The binder covers a largely nonpolar surface of a PknH-like extracellular domain-containing protein from Kitasatospora, where strands lie beside a helix, bordered by loops and scattered charges.

Target sequence: MDSAANWQQQGYVSSFQTPAIQDSFTFADSADAQSAYRALLTAMDGCQDRSQTLQTNAKITADAKVTKTATSTDGTAYTRVWTGVAGISAPGPQTDHVYFVQRGSVLTVLQYGVPAGTDGDRSQTVSDDQAALAALSNGLDTPAAG

Starting 64-residue minibinder: RRKFREFEEEKGLFFDFRFLILYIIYEVMKPYYKSEEEAEEKFEKTAEERIKFYRKYGNFSFFR

The predicted pose of the binder on its target:
């Protein structure tokens, strides 16, 4: 019993009507959870380059941009924007979100995409991501007022 | 087929952030399993489950 993580994955349809995946990890203690969380953040420093390598390997314009959009006491939010190409993905602008939150011995990762056609408000605002991080940190209870 | 299916060999195949994040998670989580084989098995099962979920809901609107 040297070290163990209990990895649980759950898929559901988000309030944006898109598929969302939540991964939850329960560690032996909070030090392990915190170490894993920090390692994930460090790995995200390379996420833009890895995304662009995937685009290059797929022979499409390598325009992926990964941005850290919010931080909180317990979590960090990122977006990835890129251009989808018919035949490989949905065509046109794509925005992906991922949230990492660690509290106690639990690390949670939530990810989903945002529908491209509702971009009248292009601000994936810091306040929206901050609210999501807060909700995840308080437990994945129902978002306030929805 | 080894590394995330080597999408370059399937020229024009889809690019998927959700699987990139899954692979990053796997890379970070390996030391927390008893062996690399156990971590790889969990990753493969998780990836299969995620593929099934996305095939059911991810290529089309869930409410279509």
């Amino acid at each position: 019993m040297d070290s163990a993580a209990n990895w649980q994955q759950q898929g559901y349809v988000s309030s944006f009507q898109t598929p969302a995946i939540q991964d939850s990890f329960t560690f032996a203690d909070s030090a392990d959870a915190q170490s894993a969380y920090r390692a994930l953040l460090t790995a995200m420093d390379g996420c833009q380059d890895r995304s662009q390598t995937l685009q290059t390997n797929a022979k499409i314009t390598a325009d992926a941009k990964v941005t850290k959009t919010a931080t909180s006491t317990d979590g960090t939010a990122y977006t990835r924007v890129w251009t989808g190409v018919a035949g490989i993905s949905a065509p046109g602008p794509q925005t992906d979100h991922v949230y990492f939150v660690q509290r106690g011995s639990v690390l949670t990762v939530l990810q989903y995409g945002v529908p491209a056609g509702t971009d009248g408000d292009r601000s994936q605002t810091v306040s929206d991501d901050q609210a999501a991080l807060a909700a995840l940190s308080n437990g994945l209870d129902t978002p306030a007022a929805g | 087929r080894r590394k995330f299916r080597e999408f370059e060999e399937e020229k024009g195949l889809f690019f998927d952030f959700r699987f990139l994040i899954l692979y990053i998670i796997y890379e970070v989580m390996k030391p927390y399993y008893k062996s690399e084989e156990e971590a790889e098995e969990k990753f493969e099962k998780t990836a299969e489950e995620r593929i099934k979920f996305y095939r059911k809901y991810g290529n089309f609107s869930f409410f279509r």

All structures and changes in binding here are predicted, not measured. Target residues are labelled as such; all others are the binder's.

F15 touches target W82, V28 target A36, A39 and L40, and M29 target F25 and F27, while R50 pairs with target D23. Do F15->Y, V28->W, M29->L and R50->G make a weaker binder?

Yes, far weaker in prediction. No reliable pose emerges, but tryptophan may crowd the target helix, and glycine cannot keep the salt bridge.

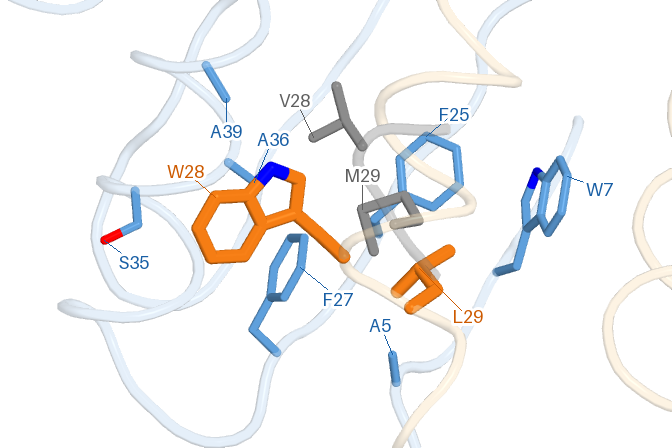
M29->L and V28->W near target F25, F27 and A36, with old side chains gray, new ones orange and target residues blue. Throughout, dashed lines are the polar contacts of just the one model drawn; a bond that most other predictions lack is treated as absent in the text.

F15 meets target W82, I21 target M44 and V98, E49 target Q9, and Y54 target P19. Would F15->E, I21->K, E49->D and Y54->Q strengthen, weaken or preserve binding?

Weaken it greatly, by this estimate. The binder's placement is uncertain; burying lysine among nonpolar residues is a plausible cause.

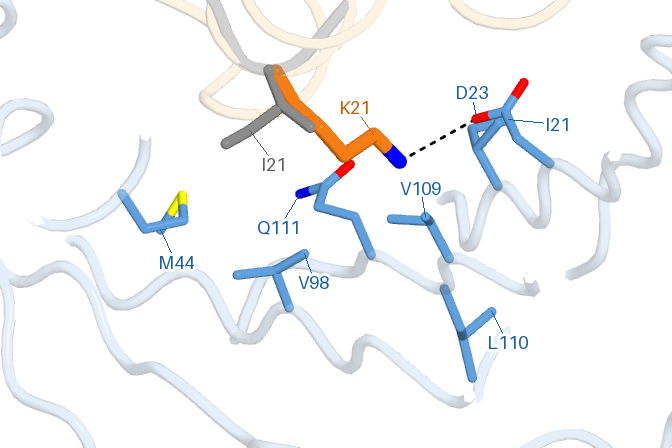
I21->K near target M44, V98 and Q111.

L13 grazes target I88, while in the second helix L20 contacts target R50, S51 and L54, I21 target M44, and I24 target C47. Are L13->I, L20->S, I21->L and I24->A likely to reinforce the interaction?

No, they are predicted to undermine it. I13 meets target I88 and L21 reaches target F100, but the smaller S20 and A24 hardly reach the target helix, probably loosening the fit.

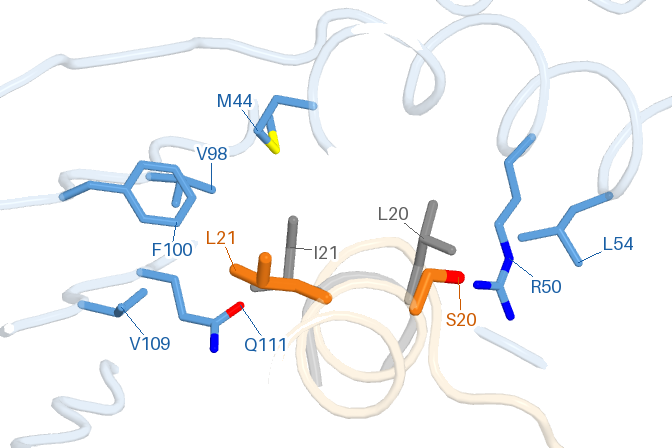
I21->L and L20->S near target M44, R50, L54 and F100.

F14 rests on target I88, F17 sits among target C47, R80, D96 and V98, E49 bonds to target Q9, and Y57 skims target P19. Is binding weaker with F14->W, F17->Y, E49->R and Y57->F?

Yes, modelled binding is weaker. F57 settles against target V13 and P19, but W14 has no lasting contact and Y17 keeps only target R80, losses that may outweigh the gain.

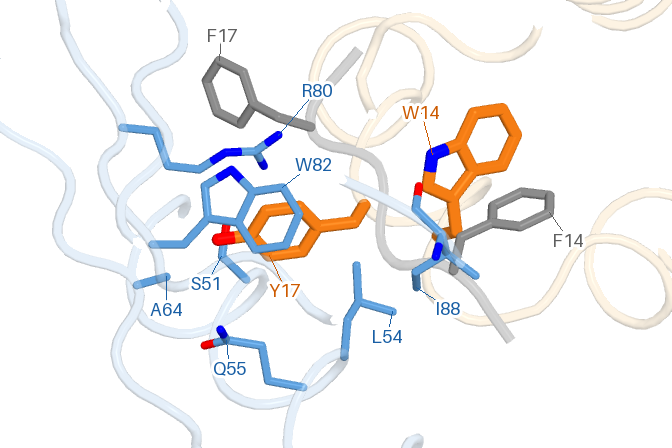
F17->Y and F14->W near target R80, W82 and I88.

F15 contacts target W82, I25 target W7, F25 and V109, V28 the target helix, and E49 target Q9. What is the best estimate for F15->H, I25->A, V28->M and E49->H?

Weaker predicted binding. H15 finds target L54, but A25 retains only target F25 and M28 loses target L40, suggesting poorer central packing.

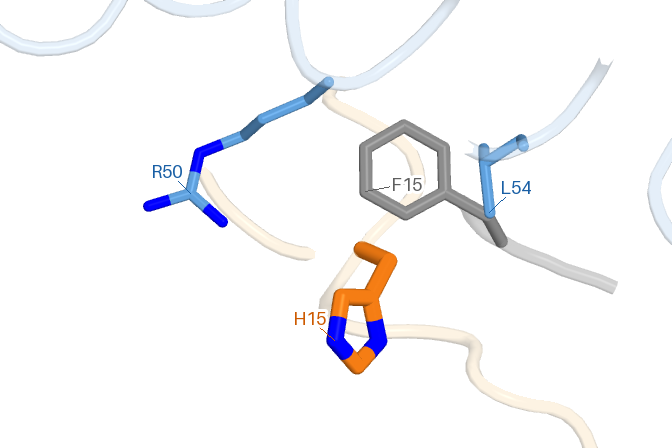
F15->H near target R50 and L54, with the old binder overlaid on the new pose.

D16 brushes target R80, L20 meets target R50, I25 meets target F25, and Y32 lies on target F27 while bonding to nearby target backbone. Should D16->S, L20->R, I25->V and Y32->F reinforce binding?

No, a large loss is predicted, with no dependable pose. R20 might repel target R50, and F32 lacks tyrosine's hydrogen-bonding hydroxyl.

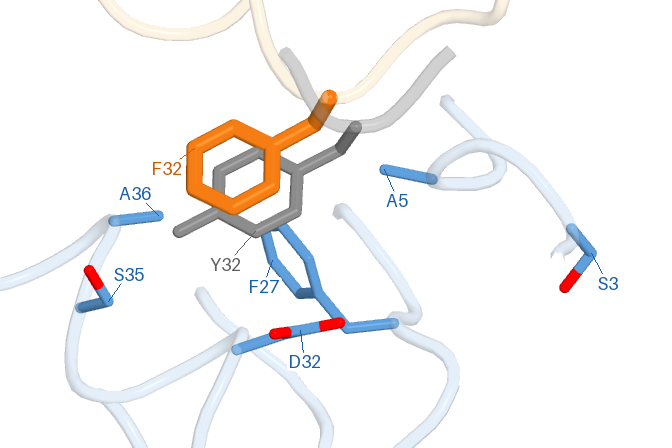
Y32->F near target F27, D32 and A36.

E27 pairs with target R50, V28 and Y32 both touch target A36, and F53 covers target Y12 and P19. Do E27->D, V28->A, Y32->Q and F53->Y weaken the binder?

They do, in the prediction. Y53 bonds to the backbone of target Y12, but D27 loses the salt bridge and Q32 leaves target F27, D32 and A36. The smaller side chains probably fall short.

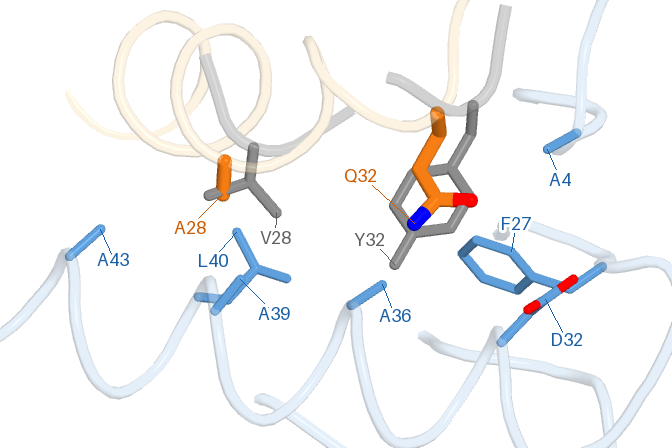
Y32->Q and V28->A near target A4, F27 and A36.

Y33 grazes target W7, T46 contacts target W7 and Q9, and S61 and F63 have no steady partners. Would Y33->F, T46->S, S61->Y and F63->L strengthen, weaken or preserve binding?

Strengthen it, by this estimate, and all four enter the best design so far. F33 and F43 pack against target W7, S46 bonds to target Q9, Y61 meets target S89, and L63 meets target G87 and I88. Engaging this target loop may help, though no substitution is tested alone.

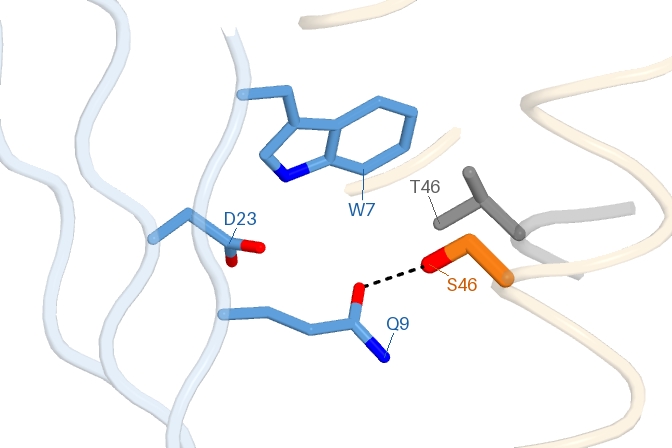
T46->S near target W7, Q9 and D23.

E8 has no steady partner, F15 now contacts target L54, Q55, I60 and I88, E49 bonds to target Q9, and Y57 covers target V13 and P19. Are E8->L, F15->E, E49->G and Y57->L likely to reinforce the interaction?

Yes, it is predicted to tighten, and all four carry forward. L57 keeps the same partners, E15 touches target A58 and I88, and G49 loses its bond. Y61 spreads onto target I88 and A90, which may help, but the substituted residues' contacts explain little.

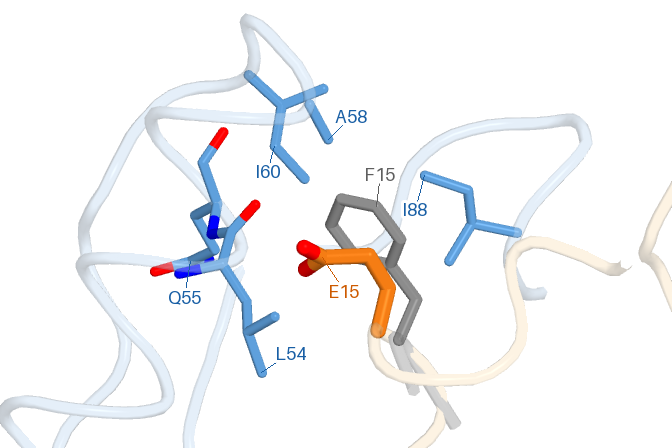
F15->E near target L54, A58 and I88.

E15 touches target I88, R18 target Q111, M29 target F25 and F27, and L57 target V13 and P19. Do E15->Q, R18->H, M29->Y and L57->E give a weaker binder?

Yes, weaker as modelled. H18 and Y29 broaden their contacts, but E57 disengages, perhaps because a charge suits that nonpolar patch poorly.

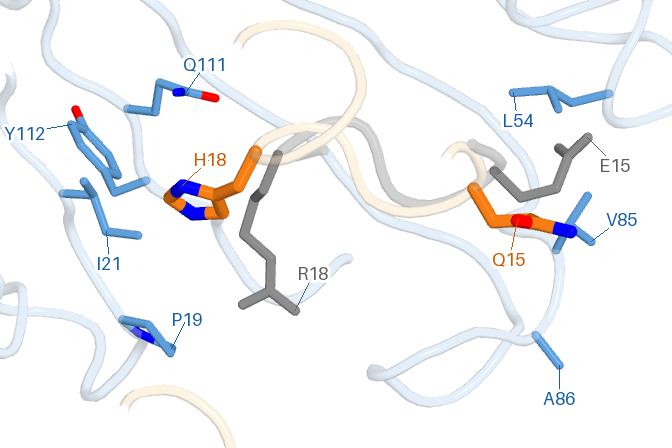
E15->Q and R18->H near target V85, A86 and Q111.

F17 reaches target V98, F33 target W7 and F62 target I88, while R50 pairs with target D23. How should binding respond to F17->Y, F33->R, R50->E and F62->H?

It weakens sharply, by this estimate. Y17, R33 and H62 lose those partners, and E50 puts a negative charge beside target D23, probably replacing attraction with repulsion.

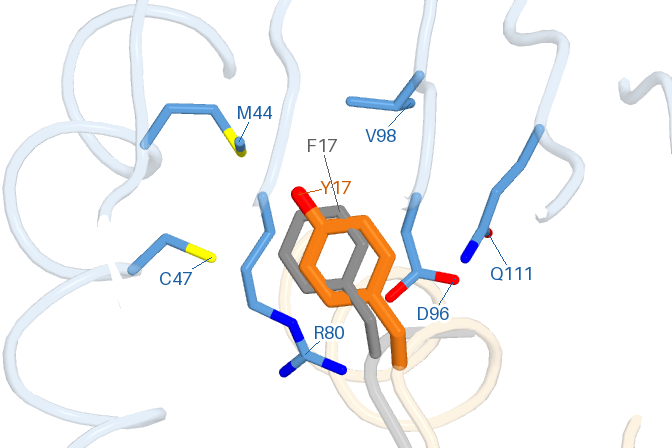
F17->Y near target C47, R80, D96 and V98.

F17 occupies the pocket by target V98, K34 skims target D2, S46 bonds to target Q9, and N59 touches target P19. Is reinforcement likely from F17->W, K34->A, S46->L and N59->L?

No, computed binding declines. W17 adds target S51 and V66, yet neighbouring F14 and E15 lose contacts, so the larger ring may displace their loop.

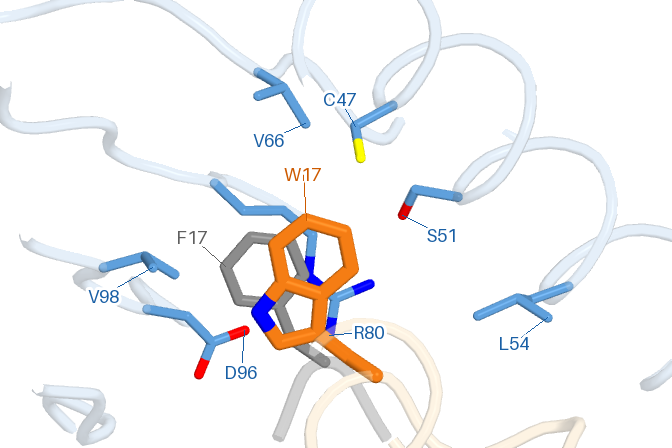
F17->W near target S51, V66 and R80.

E15 contacts target A58, R80 and I88, F33 rests on target W7, and K34 and L63 brush target D2 and G87, respectively. Is a variant with E15->A, F33->Y, K34->R and L63->I weaker?

Not weaker, just about equivalent in prediction, and it is not kept. A15 retains target I88 and the backbone bond to target R80, suggesting glutamate is dispensable. R34's closer contact with target D2 may offset Y33's looser fit.

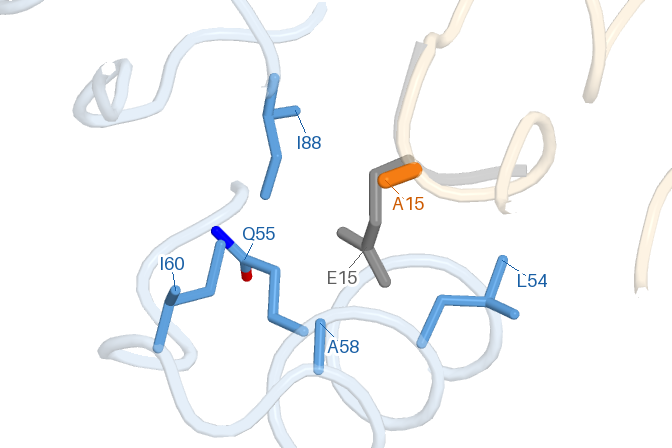
E15->A near target A58 and I88.

F14 lies against target L54, E27 pairs with target R50, and E40 and G49 lack steady partners. Would F14->L, E27->K, E40->D and G49->E strengthen, weaken or preserve binding?

Strengthen it, by this estimate, making this variant the best design so far. The L14 backbone bonds to target R50 and E49 restores the bond to target Q9, possibly outweighing the salt bridge that K27 gives up.

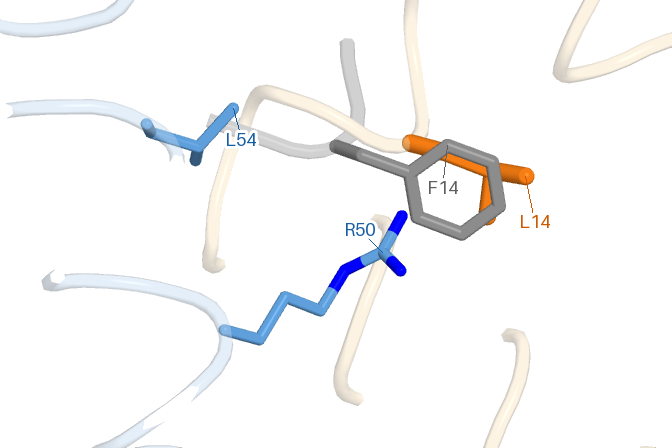
F14->L near target R50 and L54.

E15 touches target L54 and I88, F17 fills its pocket, Y32 meets target F27, and Y54 covers target P19 and I21. Are E15->D, F17->H, Y32->W and Y54->N likely to reinforce binding?

No, they are expected to undermine it severely. W32 keeps target F27, but H17 shifts toward target L54 and W82, and N54 only grazes target P19. Lost nonpolar packing is a likely cause.

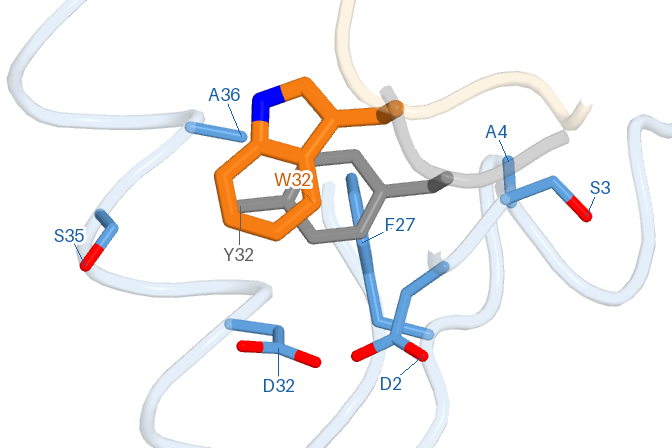
Y32->W near target F27, D32, S35 and A36.

D16 skims target I88, L22 has no steady partner, I24 contacts target A43, and E38 brushes target A4. Do D16->A, L22->K, I24->Y and E38->D weaken binding?

Yes, greatly, as modelled. K22 bonds to target Q9 and Y24 adds target M44 and C47, but the binder shifts and F17 loses most of its pocket. The bulky tyrosine may wedge it out.

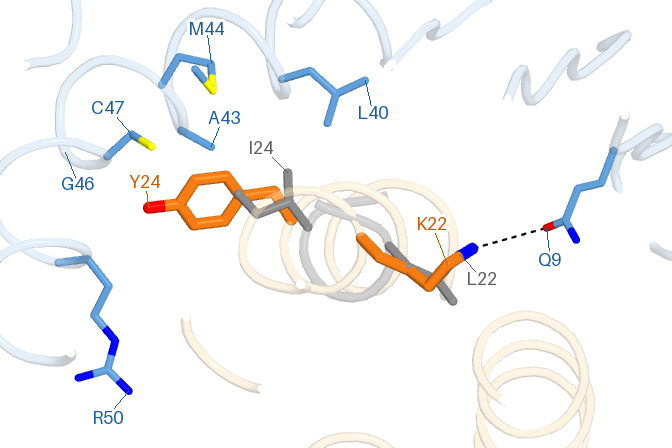
I24->Y and L22->K near target Q9, A43, M44 and C47.

The best design overall, predicted to bind far better than the start and with a confidently modelled interface, carries E8->L, F14->L, F15->E, E27->K, Y33->F, E40->D, T46->S, Y57->L, S61->Y and F63->L.

Final sequence: RRKFREFLEEKGLLEDFRFLILYIIYKVMKPYFKSEEEADEKFEKSAEERIKFYRKLGNFYFLR

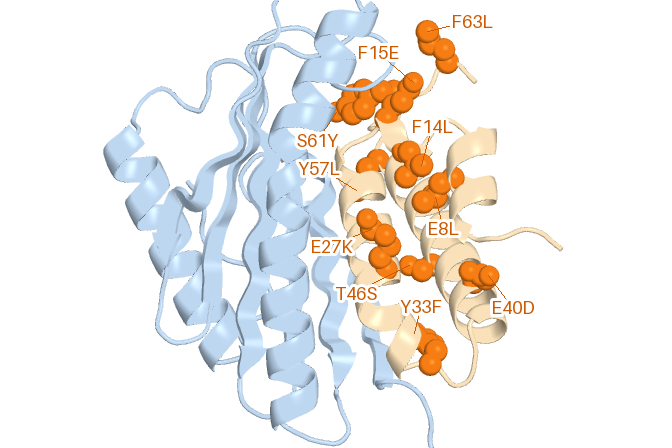
The final complex, with the target pale blue, the binder pale orange and side chains that differ from the start as orange spheres.

Although grouped substitutions leave individual roles uncertain, the predictions favor a nonpolar face on the second helix: F17 in the pocket by target C47 and V98, aliphatic L20, I21, I24, I25 and V28, and M29 and Y32 against target F27. Beyond it, they favor F33 on target W7, hydrogen bonds from S46 and E49 to target Q9, and a positive R50 beside target D23. Aromatic or aliphatic side chains at 53, 54 and 57 cover target P19, and Y61 reaches the loop around target I88.

The predictions disfavor variants that replace F17, put charge at 20, 21 or 57, remove the positive charge at 50, shrink the central side chains, or add bulky rings at 24 or 28.